Researcher: The surface this antibody Fv covers is mostly loop, with some adjoining strand, on a DUF2190 domain-containing protein from Janthinobacterium.

The target sequence is: MKHILLSLAFAASFVASPVHAEGAIIGKVVEVRIDFDGKGLVTFADTIVGTQPACAIAGYNHSMSFDAATAGGKAMYAMALLAKSSDATVYGMGKGTCVTYGVVEDASILFLK

The starting design is: VH: QVQLQESGPGLVKPSETLSLTCTVSGFSSSYLNIHWVRQAPGKGLEWLGVILGGGDTSYNTPFTSRLTISVDTSKNQFSLKLSSVTAADTAVYYCARDDIGALDHWGQGTLVTVSS VL: EIVLTQSPDFQSVTPKEKVTITCRASQSVGKNLHWYQQKPDQSPKLLIKHASTLESGIPSRFSGSGSGTDFTLTINSLEAEDAATYYCQQLSKGYLTFGQGTKLEIK

How do the two meet?

Modeller: Every structure and binding outcome here is a computed prediction, not a measurement. Numbering runs sequentially along each chain, without an antibody scheme.

In CDR-H3, heavy-chain D99 forms a salt bridge with target R33, while heavy-chain I100 lies against target Y60, Y101 and V103. Heavy-chain Y31 meets target H62, heavy-chain N33 hydrogen bonds to the backbone of target G59, and heavy-chain L52 covers target A58 and G59. Light-chain N32 rests on target V103. Each candidate is made from, and compared with, the incumbent, meaning the best design so far.

Researcher: What happens to binding when the heavy chain carries D to V at position 99?

Modeller: Binding probably deteriorates. Aspartate pairs its negative charge with target R33, which neutral valine cannot do. The candidate has no reliable pose, so blaming the missing salt bridge is an inference.

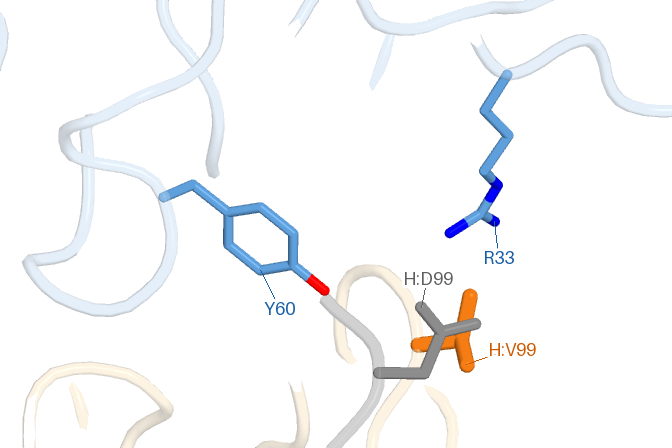
Heavy-chain D to V at position 99, with the old side chain gray, the new one orange, and target R33 and Y60 blue. Only one of the repeated predictions is pictured each time, with dashes for its possible hydrogen bonds; the text follows the consensus of the predictions, so the two can differ.

Researcher: Could D to L at the same position cost the binder some of its grip?

Modeller: Yes, the predicted grip loosens. Leucine is closer to aspartate in shape, but offers target R33 only hydrocarbon. Its placement is uncertain, though the result suggests that shape cannot stand in for charge.

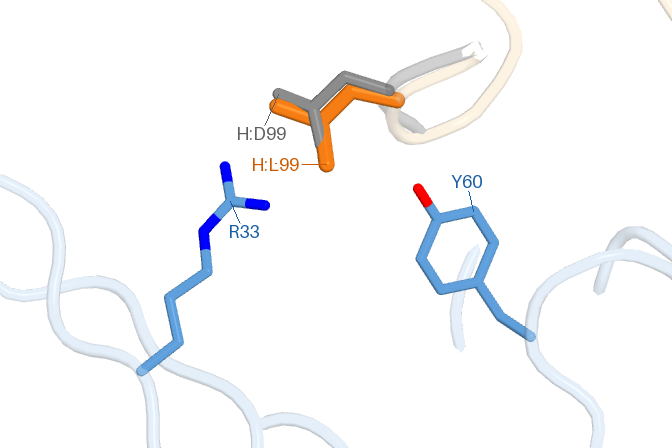
Heavy-chain D to L at position 99, overlaid on the incumbent's pose beside target R33 and Y60.

Researcher: Does heavy-chain I to D at position 100 reduce affinity?

Modeller: Yes, computed affinity seems to decrease. Isoleucine nestles among target Y60, Y101 and V103, and its backbone hydrogen bonds to Y60. No dependable pose emerges for aspartate, but burying a charge among those rings and methyl groups would plausibly be costly.

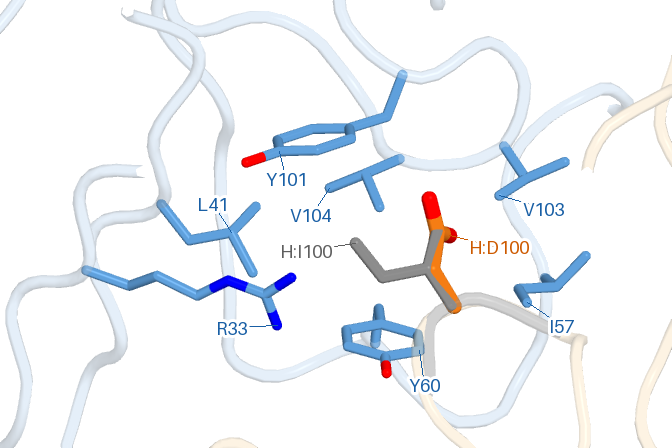
Heavy-chain I to D at position 100, overlaid on the incumbent's pose near target Y60, Y101 and V103.

Researcher: Predict the consequence of heavy-chain S to A at position 29 for target engagement.

Modeller: Weaker engagement is expected. This CDR-H1 serine only grazes target E31. Alanine removes its hydroxyl and leaves the pose unresolved, and so faint a contact does not readily explain the decline.

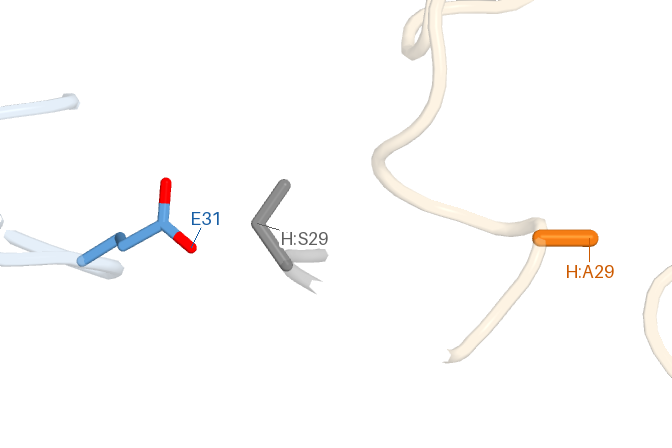
Heavy-chain S to A at position 29, overlaid on the incumbent's pose beside target E31.

Researcher: Does heavy-chain S to K at position 29 favour or disfavour binding?

Modeller: It is predicted to do neither. A positive charge might seem a natural partner for target E31, but the lysine settles into no lasting contact with the target. The starting design remains the incumbent.

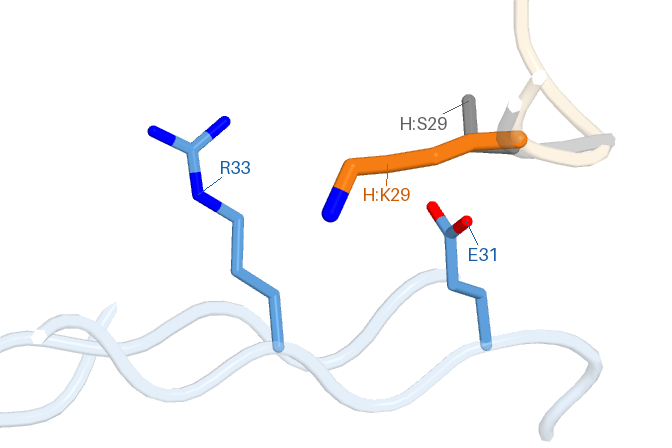
Heavy-chain S to K at position 29, with target E31 and R33.

Researcher: If we introduce light-chain N to V at position 32, should we expect improvement?

Modeller: No, expect a decline. This CDR-L1 asparagine leans on target V103, which could look like an invitation for a hydrophobic residue. Yet the valine candidate cannot be placed with confidence. Asparagine's shape or polar amide may matter here.

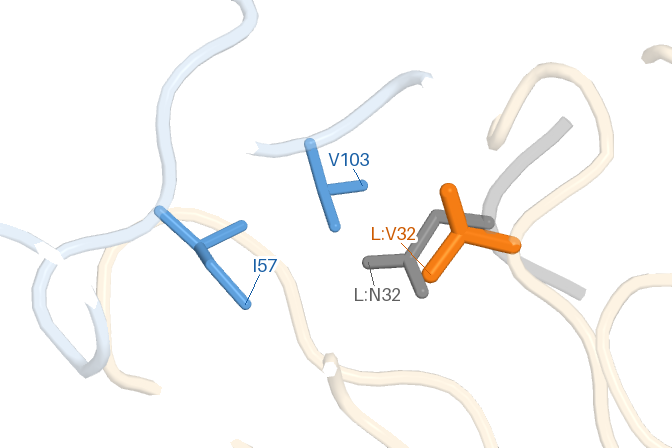
Light-chain N to V at position 32, with target I57 and V103.

Researcher: What happens to binding with heavy-chain I to L at position 100?

Modeller: Binding is predicted to improve, and this candidate becomes the incumbent. Leucine keeps the backbone hydrogen bond to target Y60 and the packing against Y60, Y101 and V103. The partners are unchanged, so they do not explain the gain. Moving the branch point away from the backbone may simply fit this hydrophobic patch better.

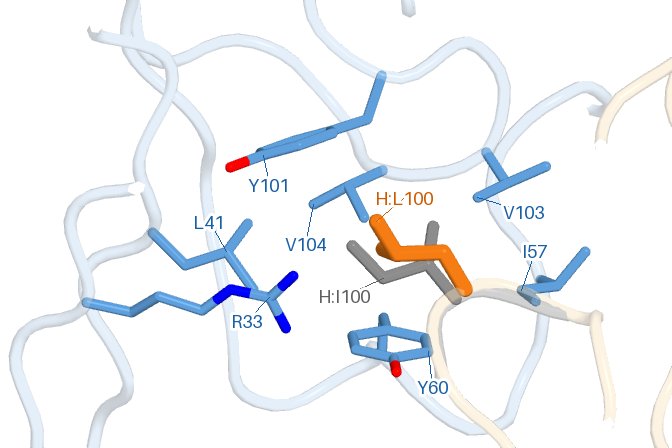
Heavy-chain I to L at position 100, with target Y60, Y101, V103 and their neighbours.

Researcher: Could light-chain G to K at position 94 cost some grip?

Modeller: No, the modelled grip tightens, and the mutation is kept. The CDR-L3 glycine hardly reaches target A58, whereas lysine rests against it. Next door, light-chain K93 gains a hydrogen bond to the backbone of target A56 and a backbone-to-backbone bond with A58. No salt bridge appears, so the benefit may come from packing and a steadier loop once the flexible glycine is gone.

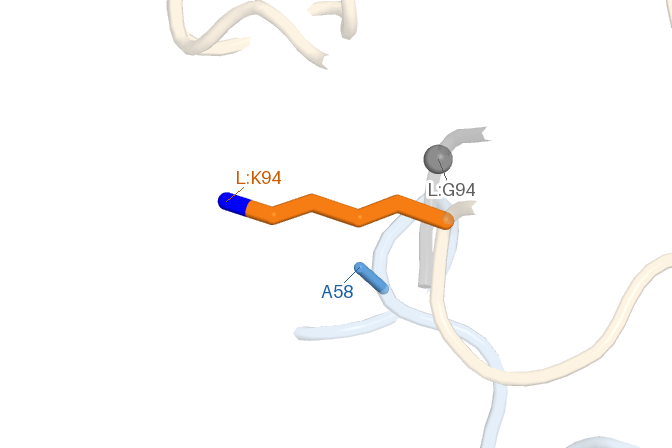
Light-chain G to K at position 94, with target A58.

Researcher: Does heavy-chain D to I at position 99 reduce affinity?

Modeller: Yes, predicted affinity falls sharply. In the current incumbent, the aspartate both pairs with target R33 and hydrogen bonds to target Y60. Isoleucine's side chain can do neither, and the candidate has no trustworthy pose. As with valine and leucine, hydrocarbon seems a poor match for these polar groups.

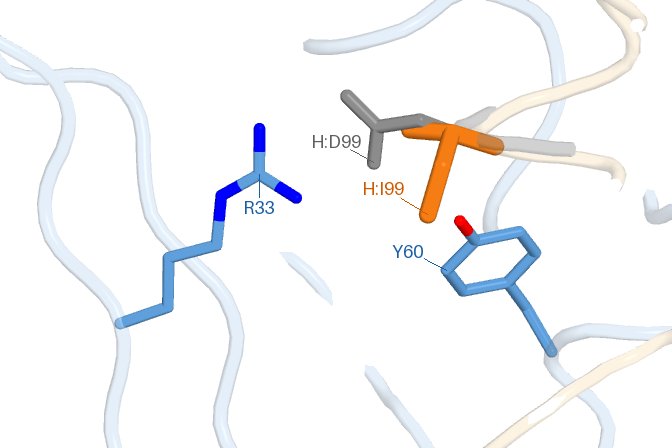
Heavy-chain D to I at position 99, with target R33 and Y60.

Researcher: Predict how heavy-chain S to P at position 30 affects engagement.

Modeller: Computed engagement is weaker. This CDR-H1 serine sits against target E31 and hydrogen bonds to it through both backbone and side chain, while proline holds no stable contact. Proline lacks a backbone NH as well as a hydroxyl, which probably leaves the glutamate without a donor here.

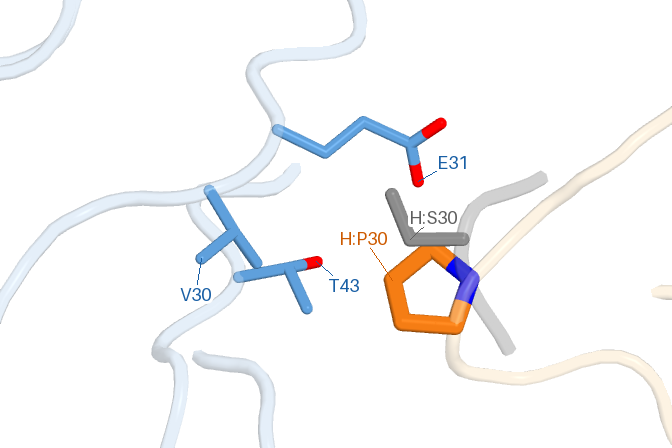
Heavy-chain S to P at position 30, with target V30, E31 and T43.

Researcher: Comment on whether heavy-chain D to G at position 99 favours or disfavours binding.

Modeller: It strongly disfavours predicted binding. The salt bridge to target R33 disappears, and the hydrogen bond to target Y60 gives way to a glancing touch. Heavy-chain S30 also loses its backbone bond to target E31. Since glycine adds no bulk, the likeliest common problem at position 99 is the missing carboxylate.

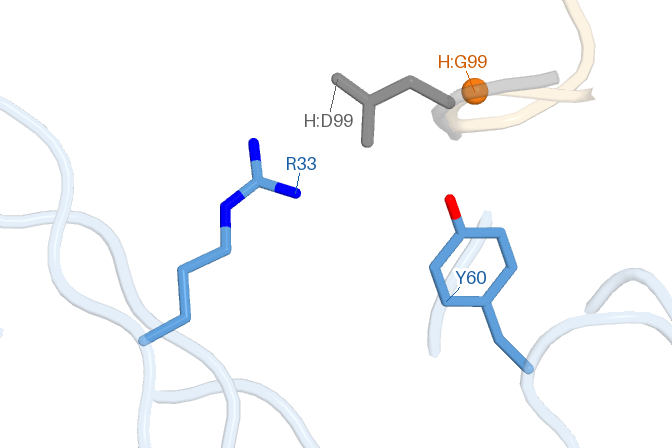
Heavy-chain D to G at position 99, with target R33 and Y60.

Researcher: If we introduce heavy-chain S to T at position 30, should the binder improve?

Modeller: Yes, improvement is expected, and this becomes the incumbent. Threonine retains the backbone hydrogen bond to target E31 but gives up serine's other contacts there, and heavy-chain S29 loses a hydrogen bond to the same glutamate. Meanwhile, heavy-chain Y31 gains one to the backbone of target F44. The branched threonine may settle the loop in a way that seats its neighbour better.

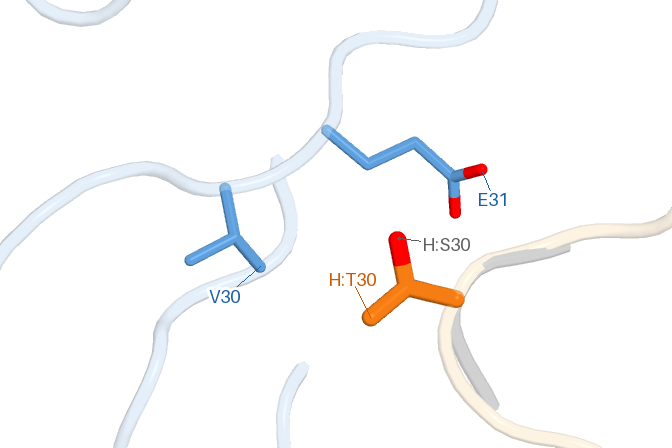
Heavy-chain S to T at position 30, with target V30 and E31.

Researcher: What happens when the heavy chain carries D to E at position 98?

Modeller: Predicted binding stays about level, so the incumbent stands. This CDR-H3 aspartate just brushes target Y60, and the longer glutamate skims target I57 as well. Heavy-chain T30 picks up a further hydrogen bond to target E31, without evident benefit. Either acid seems acceptable in this marginal contact.

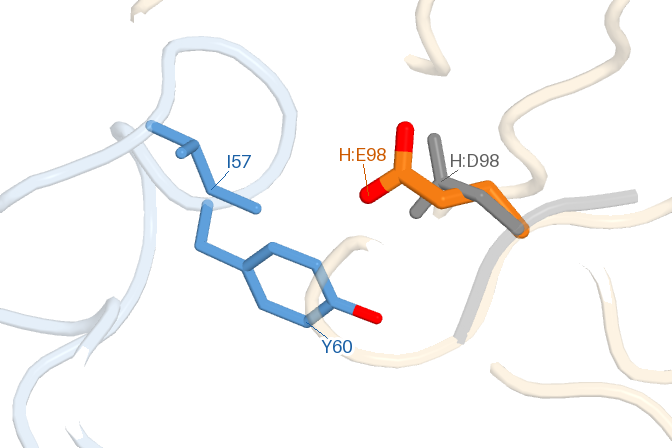
Heavy-chain D to E at position 98, with target I57 and Y60.

Researcher: Could heavy-chain Y to F at position 31 loosen the grip?

Modeller: No, the modelled grip stays much as before, and the incumbent keeps its tyrosine. Phenylalanine preserves the ring's packing against target T43 and H62 but, lacking the hydroxyl, drops the hydrogen bonds to the backbone of target F44 and A45. Heavy-chain T30 gains a bond to target E31. Either that compensates or the ring does most of the work, which cautions against crediting threonine's earlier gain to the F44 bond alone.

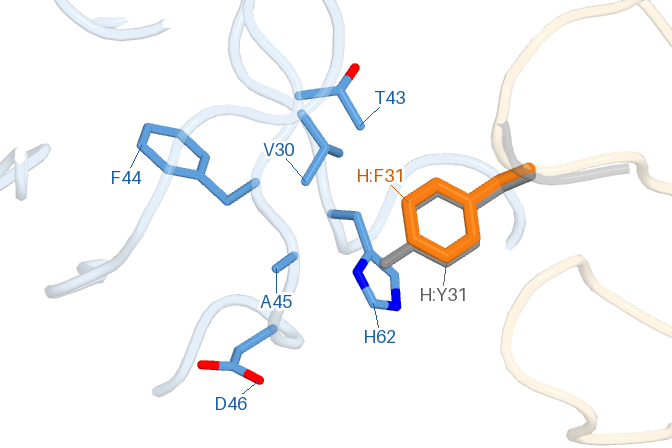
Heavy-chain Y to F at position 31, with target T43, F44, A45 and H62.

Researcher: Does heavy-chain D to Y at position 98 reduce affinity?

Modeller: Yes, computed affinity drops a long way. Where aspartate scarcely meets target Y60, tyrosine presses against it and hydrogen bonds to the backbone of target A58 and G59. However, heavy-chain N33 loses its bond and packing with G59, and light-chain N32 loses the bond it makes in the incumbent to the backbone of target G102. The large ring appears to win its contacts by displacing more useful ones.

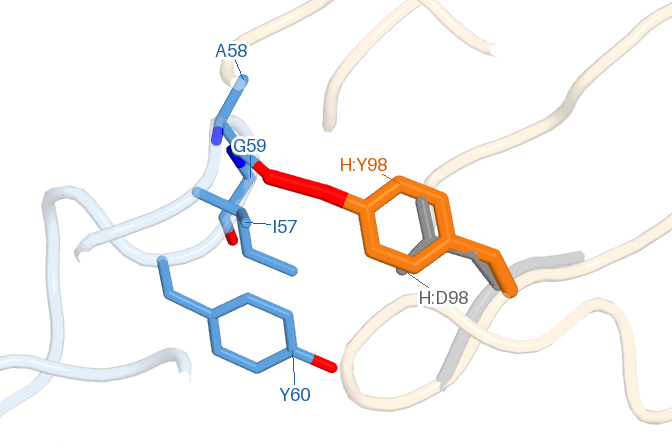
Heavy-chain D to Y at position 98, with target I57, A58, G59 and Y60.

Researcher: Predict the consequence of light-chain K to M at position 93.

Modeller: Engagement is expected to weaken. Methionine keeps the backbone-to-backbone bond with target A58, but loses lysine's hydrogen bond to the backbone of target P53 and its contact with A54. The bond from light-chain N32 to target G102 also goes. Both side chains are long and flexible, so lysine's terminal amine is probably what is missed.

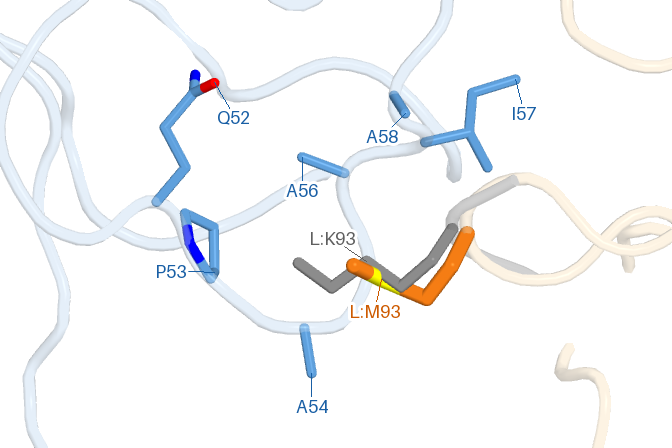
Light-chain K to M at position 93, with target P53, A54, A58 and their neighbours.

Researcher: Does light-chain L to K at position 91 favour or disfavour binding?

Modeller: It is predicted to disfavour binding. This CDR-L3 leucine makes hydrophobic contact with target I57, which lysine only grazes. Elsewhere, heavy-chain N33 loses its packing against target G59, heavy-chain D99 its bond to target Y60, and light-chain N32 its bond to target G102. A charge beside that isoleucine may unsettle how both chains sit.

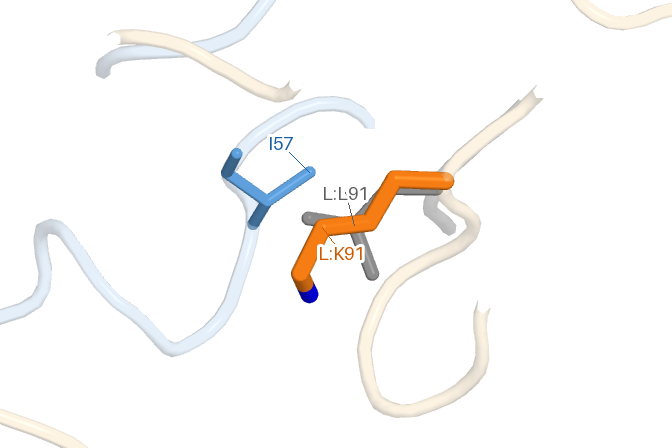
Light-chain L to K at position 91, with target I57.

Researcher: Which design ranks highest overall?

Modeller: The one combining heavy-chain I to L at position 100, light-chain G to K at position 94 and heavy-chain S to T at position 30. It is predicted to bind far better than the start, and its interface is modelled with confidence.

Its sequence is: VH: QVQLQESGPGLVKPSETLSLTCTVSGFSSTYLNIHWVRQAPGKGLEWLGVILGGGDTSYNTPFTSRLTISVDTSKNQFSLKLSSVTAADTAVYYCARDDLGALDHWGQGTLVTVSS VL: EIVLTQSPDFQSVTPKEKVTITCRASQSVGKNLHWYQQKPDQSPKLLIKHASTLESGIPSRFSGSGSGTDFTLTINSLEAEDAATYYCQQLSKKYLTFGQGTKLEIK

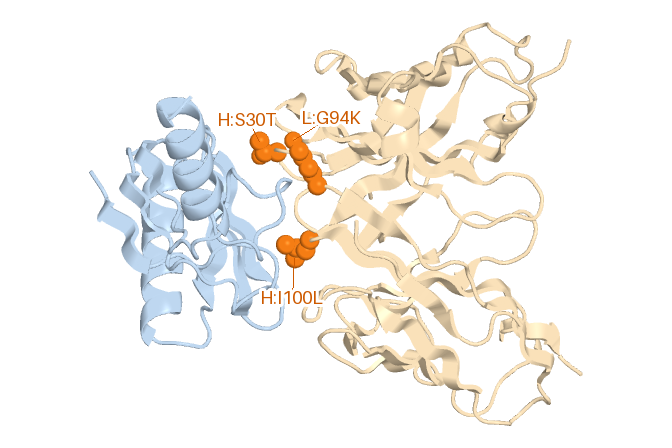
The whole final complex, with the target pale blue, the binder pale orange and the side chains that differ from the start as orange spheres.

Researcher: What does this target want from a binder?

Modeller: In the heavy chain, the predictions favour aspartate at 99, facing target R33 and Y60, beside a hydrophobic residue at 100, preferably leucine, against target Y60, Y101 and V103. They favour threonine at 30, with its backbone free to bond to target E31, and an aromatic ring at 31 over target T43 and H62. Heavy-chain N33 and L52 cover the loop around target G59, though no candidate tests them directly.

In the light chain, they favour asparagine at 32 by target G102 and V103, leucine at 91 on target I57, and lysines at 93 and 94 along the target loop from P53 to A58.

They argue against removing the acid at heavy-chain 99, putting charge at heavy-chain 100 or light-chain 91, and making light-chain 32 or 93 nonpolar. In the heavy chain they also disfavour alanine at 29, proline at 30 and a bulky ring at 98, where new contacts seem to come at the expense of the surrounding interface.